The target is an acylneuraminate cytidylyltransferase family protein, or possibly one domain of it, with this sequence: MIIKALIPVRSGSERVKNKNIKPFAGSSLLEIKIKQLKRINEIDSIVVNSNCDEMLAMAKNLGVETIKRDEYFALSLTPNEEIYANYAKNIDCDVVLFADVTNPLLGDESIKKALQTYKDLDSKYDSLVSVNAVRLFMWQNGIPLNYDESKKPRSQDLPEIFALNYAVHIFPHEILKSGRIVGQKPFLFELSKFEALDIDEPLDFEIAEFLYKKYCLARGGVSNKLLFIIFFKTNTTLQTRGAA

The binding site lies mainly on helices toward the C-terminal end of that sequence. The starting design is a 64-residue minibinder with two helices: MSPAELRRERRKADRYLGDMMGKIADYARENGPRMSDEERAEHDQMYADFLELRDVLEAWFARQ

Predicted complex (target, then binder):
Amino acid sequence: MIIKALIPVRSGSERVKNKNIKPFAGSSLLEIKIKQLKRINEIDSIVVNSNCDEMLAMAKNLGVETIKRDEYFALSLTPNEEIYANYAKNIDCDVVLFADVTNPLLGDESIKKALQTYKDLDSKYDSLVSVNAVRLFMWQNGIPLNYDESKKPRSQDLPEIFALNYAVHIFPHEILKSGRIVGQKPFLFELSKFEALDIDEPLDFEIAEFLYKKYCLARGGVSNKLLFIIFFKTNTTLQTRGAA
Amino acid sequence: MSPAELRRERRKADRYLGDMMGKIADYARENGPRMSDEERAEHDQMYADFLELRDVLEAWFARQ
Repeated sequence: MIIKALIPVRSGSERVKNKNIKPFAGSSLLEIKIKQLKRINEIDSIVVNSNCDEMLAMAKNLGVETIKRDEYFALSLTPNEEIYANYAKNIDCDVVLFADVTNPLLGDESIKKALQTYKDLDSKYDSLVSVNAVRLFMWQNGIPLNYDESKKPRSQDLPEIFALNYAVHIFPHEILKSGRIVGQKPFLFELSKFEALDIDEPLDFEIAEFLYKKYCLARGGVSNKLLFIIFFKTNTTLQTRGAA
Repeated sequence: MSPAELRRERRKADRYLGDMMGKIADYARENGPRMSDEERAEHDQMYADFLELRDVLEAWFARQ
């Protein structure tokens, strides 16, 4: 089974200017993600797909494959199914690991676990997608969406709702060729809110950089387990006391 | 960045800082009142991290 990691990056229309290559913790988001995926032996090859020659040059200098993306597929109005099908056209593999650069707090062990979970998937699942739990008192059109106001639960007792976070998706090449990155029957791979942090707004960049420097870079592979549990684990993991 | 965008970012920053302080308080409640030397050092470090993030964010907002 040939697993290829796909890192899509583009220039233009970003709320954080030059986000992917902008200085971040002495590196860049693109460099951090490439180096991370190179450390994962289960990945057979890595490709960076971009319209931007500077981003492609960086990827080449880091020793990974590059694909120049036609400007049409870098436009914000271009349908995602066309963009995804274009990615598939230019790669040859059995399985795609799709990873955005905007989740720099995602840990190596979570990616390895996601790959192992994918390999061991029950046949009723056709793909794996990363998610995070949402435990918020939600309102729509002036009424509560996910709870009864007269019997308001604690937030941790709210029904499970998951959000896709695009930190890691794993699926057969065939799904990408069909213009998708989520299958018909995805396994939902839960990440903590910390690992799922996505850089979209300028403040996200500042918070992510602080957290990366404090907890990812300075701690190495041997972190303060208790601080890590408090900020990096899901609520269910804390109930086991010592899942460090 | 528009004034409305800055107000939204300020609320986001306040939520992050509030969440950190809540975790610090939870740590103290779960391990106190007789924290070991190691537990006290961890708690103090968590609070120092909170103060550092707060200062970084305030400096960032001042530049906007």

At one end of the site, target P202 and L203 sit among the acidic E201, D204 and E206. The middle presents I207, F210 and L211 beside K214 and Y215, and the far end is a hydrophobic patch that includes L226, L227, I230 and F231. All structures and binding outcomes described here come from computation, not measurement.

The first mutant, F61Y in binder helix 2, is predicted to weaken binding relative to the starting design. F61 rests against target L203, whereas Y61 only grazes it. The added hydroxyl may make the ring harder to seat against a leucine, whose side chain offers no hydrogen-bond partner. The starting design remains the running best.

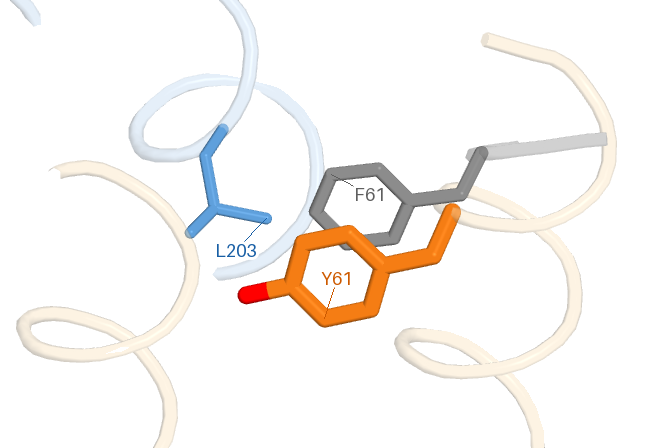
F61Y beside target L203, with the old side chain in gray, the new one in orange and the target residue in blue. Throughout, dashed lines are the polar contacts of just the one model drawn; the text counts only contacts that most of the models share.

With W60R, predicted affinity is much higher. In helix 2, W60 lies against target P202, L203 and E206. Arginine gives up P202, keeps the other contacts and forms a salt bridge with E206, a plausible benefit in such acidic surroundings. The pose also shifts: binder Y16 and D19 reach target F194, binder D49 settles against target Y215, and binder M1 leaves target P202. The gain may therefore extend beyond the salt bridge. This mutant becomes the running best.

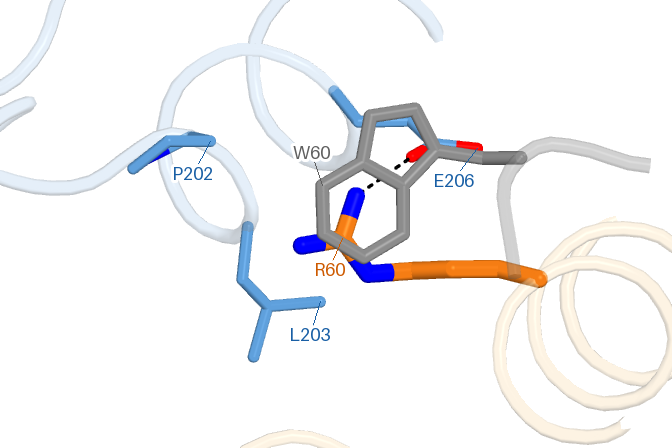
W60R with target P202, L203 and E206.

M46I, also in helix 2, is predicted to strengthen binding further. Methionine contacts target L227, I230 and F231, and isoleucine exchanges I230 for L226. In binder helix 1, Y27 now meets target L226 and I229, and Y16 meets target L211. The shorter, branched side chain may let both helices fit more closely against the hydrophobic surface. M46I is carried forward with W60R.

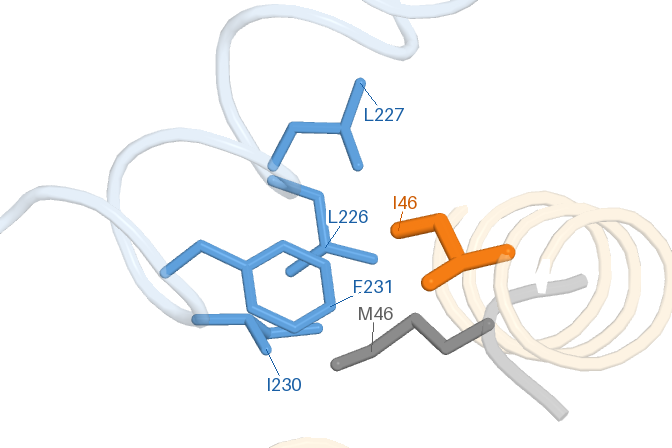
M46I with target L226, L227, I230 and F231.

Combining K12Y with R60I lowers predicted affinity. K12 in binder helix 1 forms salt bridges with target E201 and D204 and lies along L203, while tyrosine makes only glancing contact with L197, D204 and I207. Binder I60 still touches target E206 but cannot pair with its charge. Binder R8 also loses its bridge to target E201, although binder F61 gains contact with L203. Removing positive charge opposite an acidic patch is a likely cause, but the cost cannot be divided between the substitutions. Neither is kept.

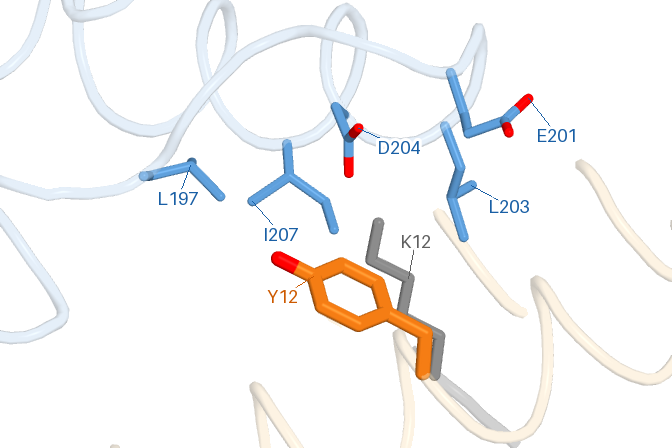
K12Y with target L197, E201, L203, D204 and I207.

The double mutant V56A and R60Y is predicted to bind more weakly than the running best. V56 in helix 2 contacts target E206 and F210, and the smaller alanine scarcely reaches F210. Y60 covers target P202, L203 and E206 and hydrogen bonds to the L203 backbone, but the salt bridge is gone. Binder E9 and F61 gain contacts with target L203, while binder K23 loses target F231. Reduced packing, lost charge pairing or both may outweigh the gains, and the running best is unchanged.

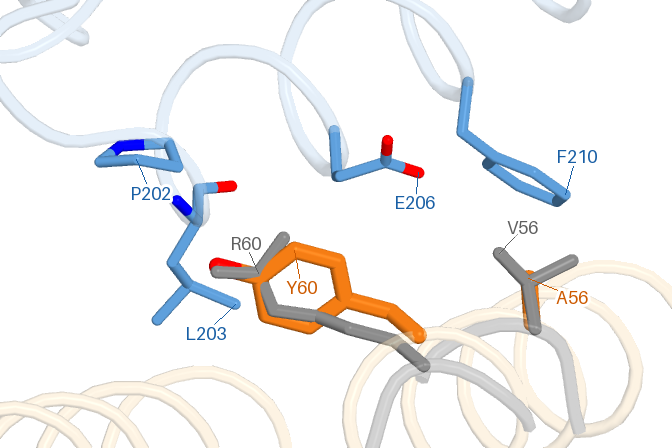
V56A and R60Y with target P202, L203, E206 and F210.

For E52P, predicted affinity is far lower. Binder E52 lies against target F210 and forms a salt bridge with K214, whereas proline makes no lasting contact. Binder V56 also loses F210, and the contacts of binder E9 and K12 rearrange. Proline lacks the amide hydrogen needed for helical hydrogen bonding, so it may distort the middle of helix 2 as well as remove a useful side chain. E52 is retained.

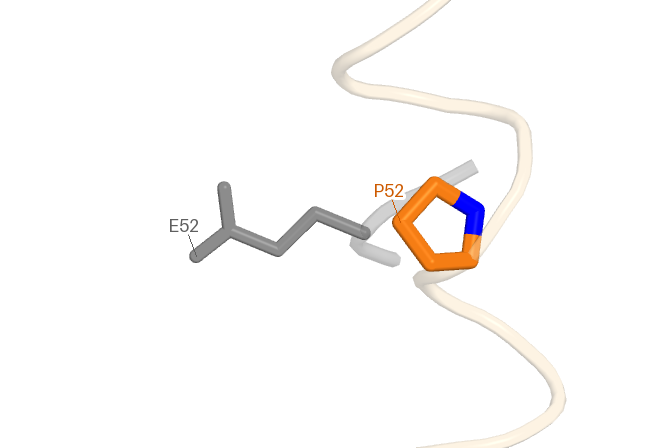
E52P, with the old binder laid onto the new pose and no target residue close enough to be drawn.

Together, E9L and R60W are predicted to strengthen binding. E9 in binder helix 1 touches target L203 but places its negative charge near target E201, and leucine keeps the contact without that charge. Tryptophan at position 60 gives up the E206 salt bridge and again covers target P202, L203 and E206. Binder F61 gains contact with L203, while binder E5 comes near the like charge of target E201. Since arginine earlier did much better than tryptophan, relief of repulsion at position 9 is an attractive explanation, but the background has changed and no mutant isolates E9L. Both substitutions join M46I in the running best.

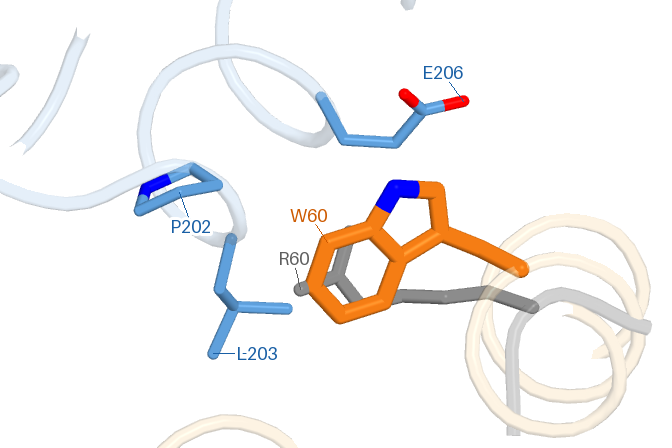
R60W with target P202, L203 and E206.

Y16F leaves predicted affinity about the same. Either ring at this helix 1 position contacts target L197, I207 and L211, suggesting that the aromatic surface matters more than the hydroxyl. Elsewhere, binder E42 gains hydrogen bonds to the backbone of target K225 and L226, and binder I46 reaches target N224, with no net benefit. The running best keeps Y16.

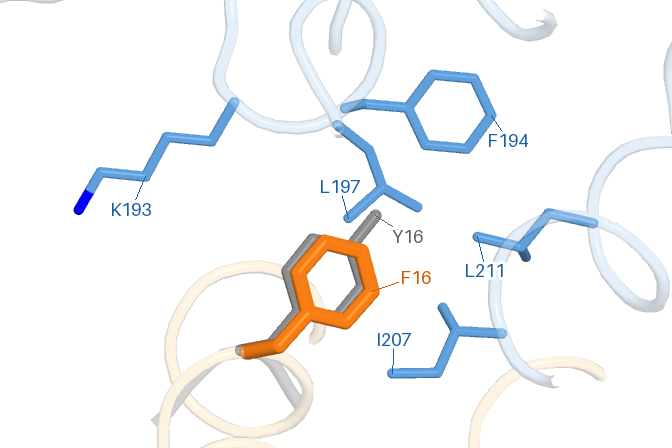
Y16F with target K193, F194, L197, I207 and L211.

One helical turn along, M20Y has little effect on predicted binding. Methionine contacts target K193, F194 and F231, and tyrosine trades K193 for L211. Binder Y16 in turn loses L211 and hydrogen bonds to target D204. The larger ring appears to redistribute packing between neighbors without improving it, and it is not adopted.

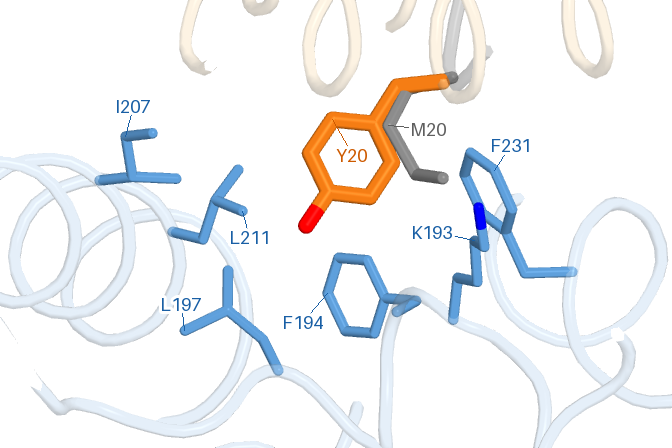
M20Y with target K193, F194, L197, I207, L211 and F231.

Predicted affinity is essentially unchanged by H43Q. Histidine in helix 2 only brushes target L226 and I230, while glutamine sits more firmly against L226. A polar side chain at the rim of a hydrophobic patch may gain little from closer contact. H43 stays.

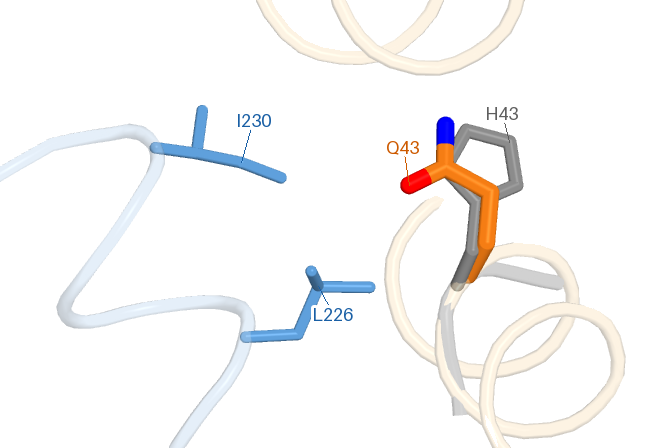
H43Q with target L226 and I230.

The R8K mutant is predicted to bind about as well as the running best. R8 in binder helix 1 forms a salt bridge with target E201 but also lies near the positive target R15. Lysine has no persistent target contact, and binder E5 is no longer close to E201. Losing an attraction together with these repulsions may roughly balance out. The substitution is not carried forward.

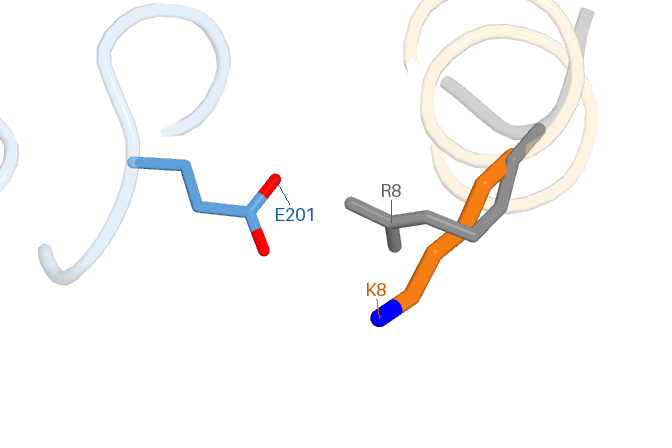
R8K with target E201.

V56L makes no appreciable difference to predicted affinity. Both side chains rest against target F210, and the extra carbon of leucine finds no new partner. This helix 2 position seems to accept either medium-sized aliphatic residue, and valine is retained.

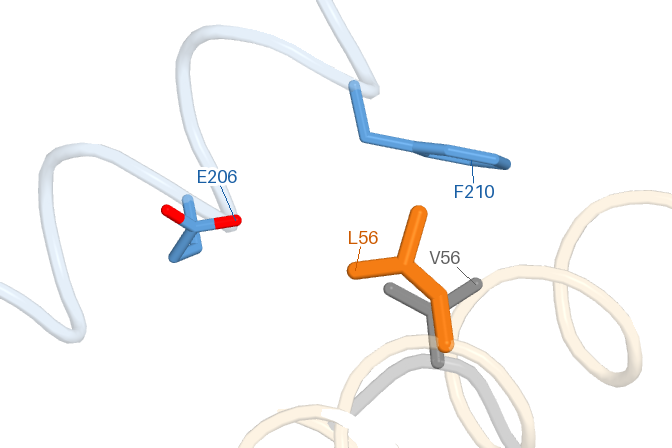
V56L with target E206 and F210.

When L9Q is paired with W60Y, predicted binding holds level. Q9 contacts target L203 as leucine does. Y60 preserves the contacts with target P202, L203 and E206 and adds a hydrogen bond to the L203 backbone. Binder R63 gains a salt bridge with target E206, and binder E42 loses target L226. The result fits the idea that position 9 benefits more from being uncharged than from being hydrophobic, although the substitutions could be offsetting each other. Neither is adopted.

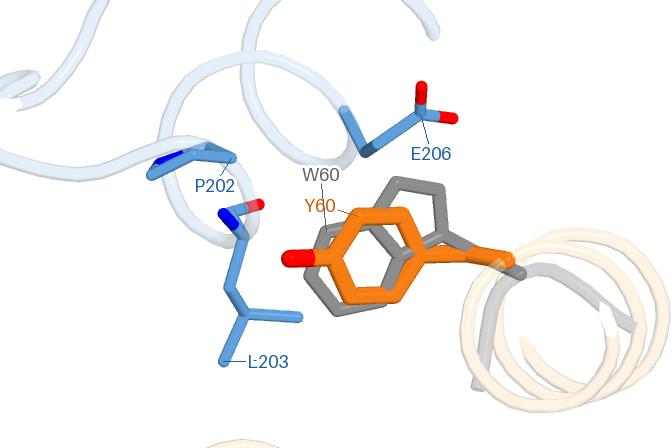
W60Y with target P202, L203 and E206.

D37P is predicted to neither strengthen nor weaken binding. Neither residue makes sustained contact with the target. Position 37 lies at the beginning of helix 2, where proline is generally easier to accommodate than at an internal position such as 52. The running best keeps D37.

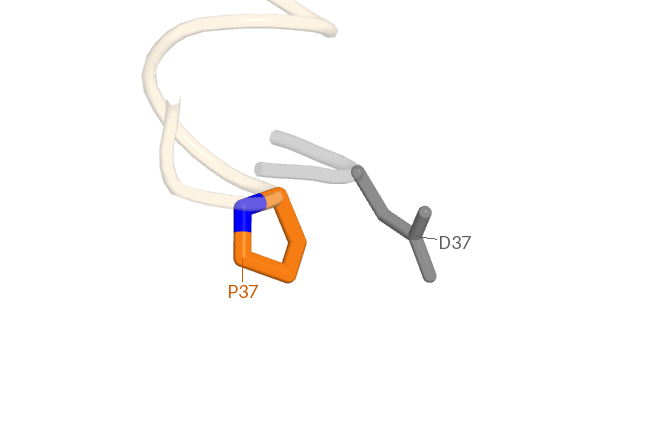
D37P, with no target residue close enough to be drawn.

The mutant carrying D44A and I46M has about the same predicted affinity as the running best. Binder position 44 has no stable target contact in either form. I46 touches target L226 and L227, and methionine extends to I230 and F231 as well, without an overall gain. The earlier advantage of isoleucine may depend on the rest of the binder, or D44A may compensate for its loss; the contacts do not settle this. The pair is not kept.

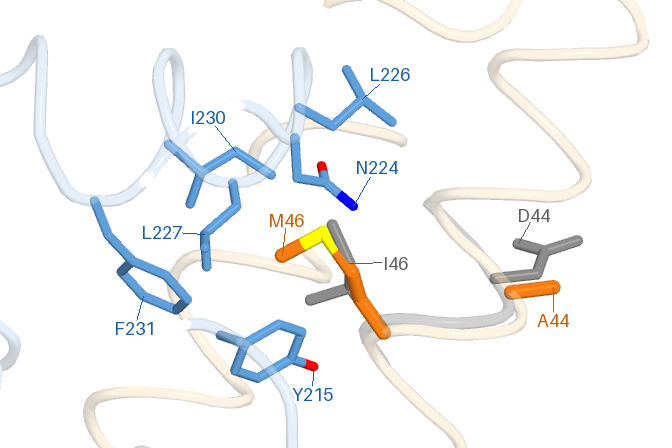
D44A and I46M with target Y215, N224, L226, L227, I230 and F231.

With K23F in helix 1, predicted binding stays much as it is. Lysine and phenylalanine both lie against target F231. The aliphatic stretch of lysine may already supply the contact available here, leaving little for a ring to add. K23 is retained.

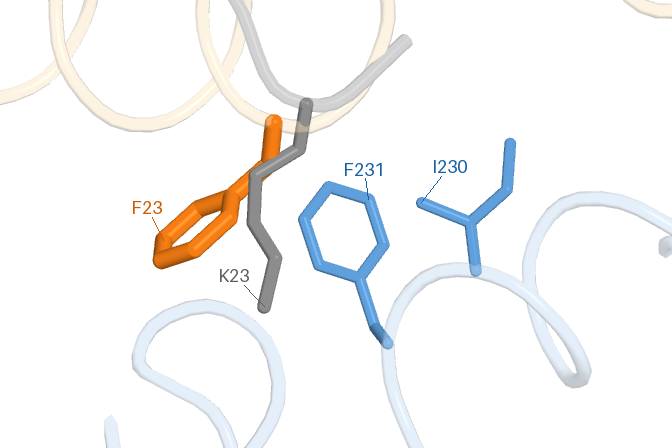
K23F with target I230 and F231.

The best design overall is the one produced by E9L and R60W. Because position 60 returns to tryptophan, it differs from the start only by E9L and M46I. Its interface is modelled with confidence, and its predicted affinity is much higher than that of the start. Its sequence is: MSPAELRRLRRKADRYLGDMMGKIADYARENGPRMSDEERAEHDQIYADFLELRDVLEAWFARQ

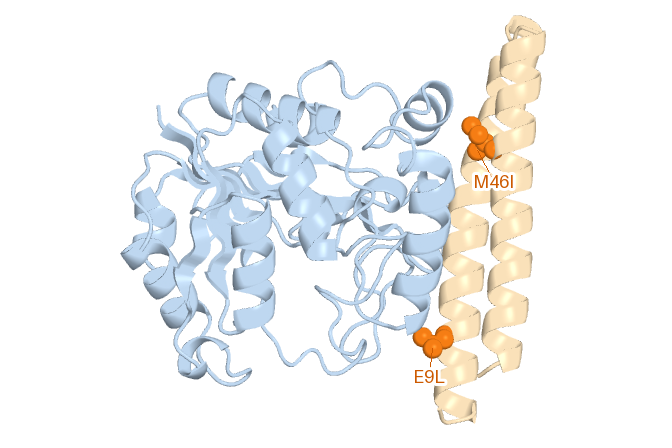
The final complex, with the target in pale blue, the binder in pale orange and the side chains that differ from the start as orange spheres.

Against this target, the predictions favor a continuous hydrophobic face bordered by complementary charges. Binder L9, A13, L57, W60 and F61 surround target L203. Binder Y16, F50, L53 and V56 cover the central surface around target I207, F210 and L211, and binder M20, I24, Y27 and I46 meet the patch running from target L226 to F231. Position 16 accepts tyrosine or phenylalanine, position 20 methionine or tyrosine, and position 56 valine or leucine. Position 61 favors phenylalanine over tyrosine, while isoleucine at 46 has an advantage in at least one background.

At the acidic end, the predictions favor lysine at binder position 12 opposite target E201 and D204, and probably an uncharged residue at position 9. Position 60 can use arginine to pair with target E206, or a large aromatic ring, which fares best in designs where position 9 is uncharged. Beside target K214, the favored designs keep the acidic binder residues D49 and E52. The clearest thing to avoid is proline within the contacting stretch of helix 2. The predictions also disfavor removing the positive charges at 12 and 60 together, or shrinking position 56 to alanine while replacing R60 with tyrosine.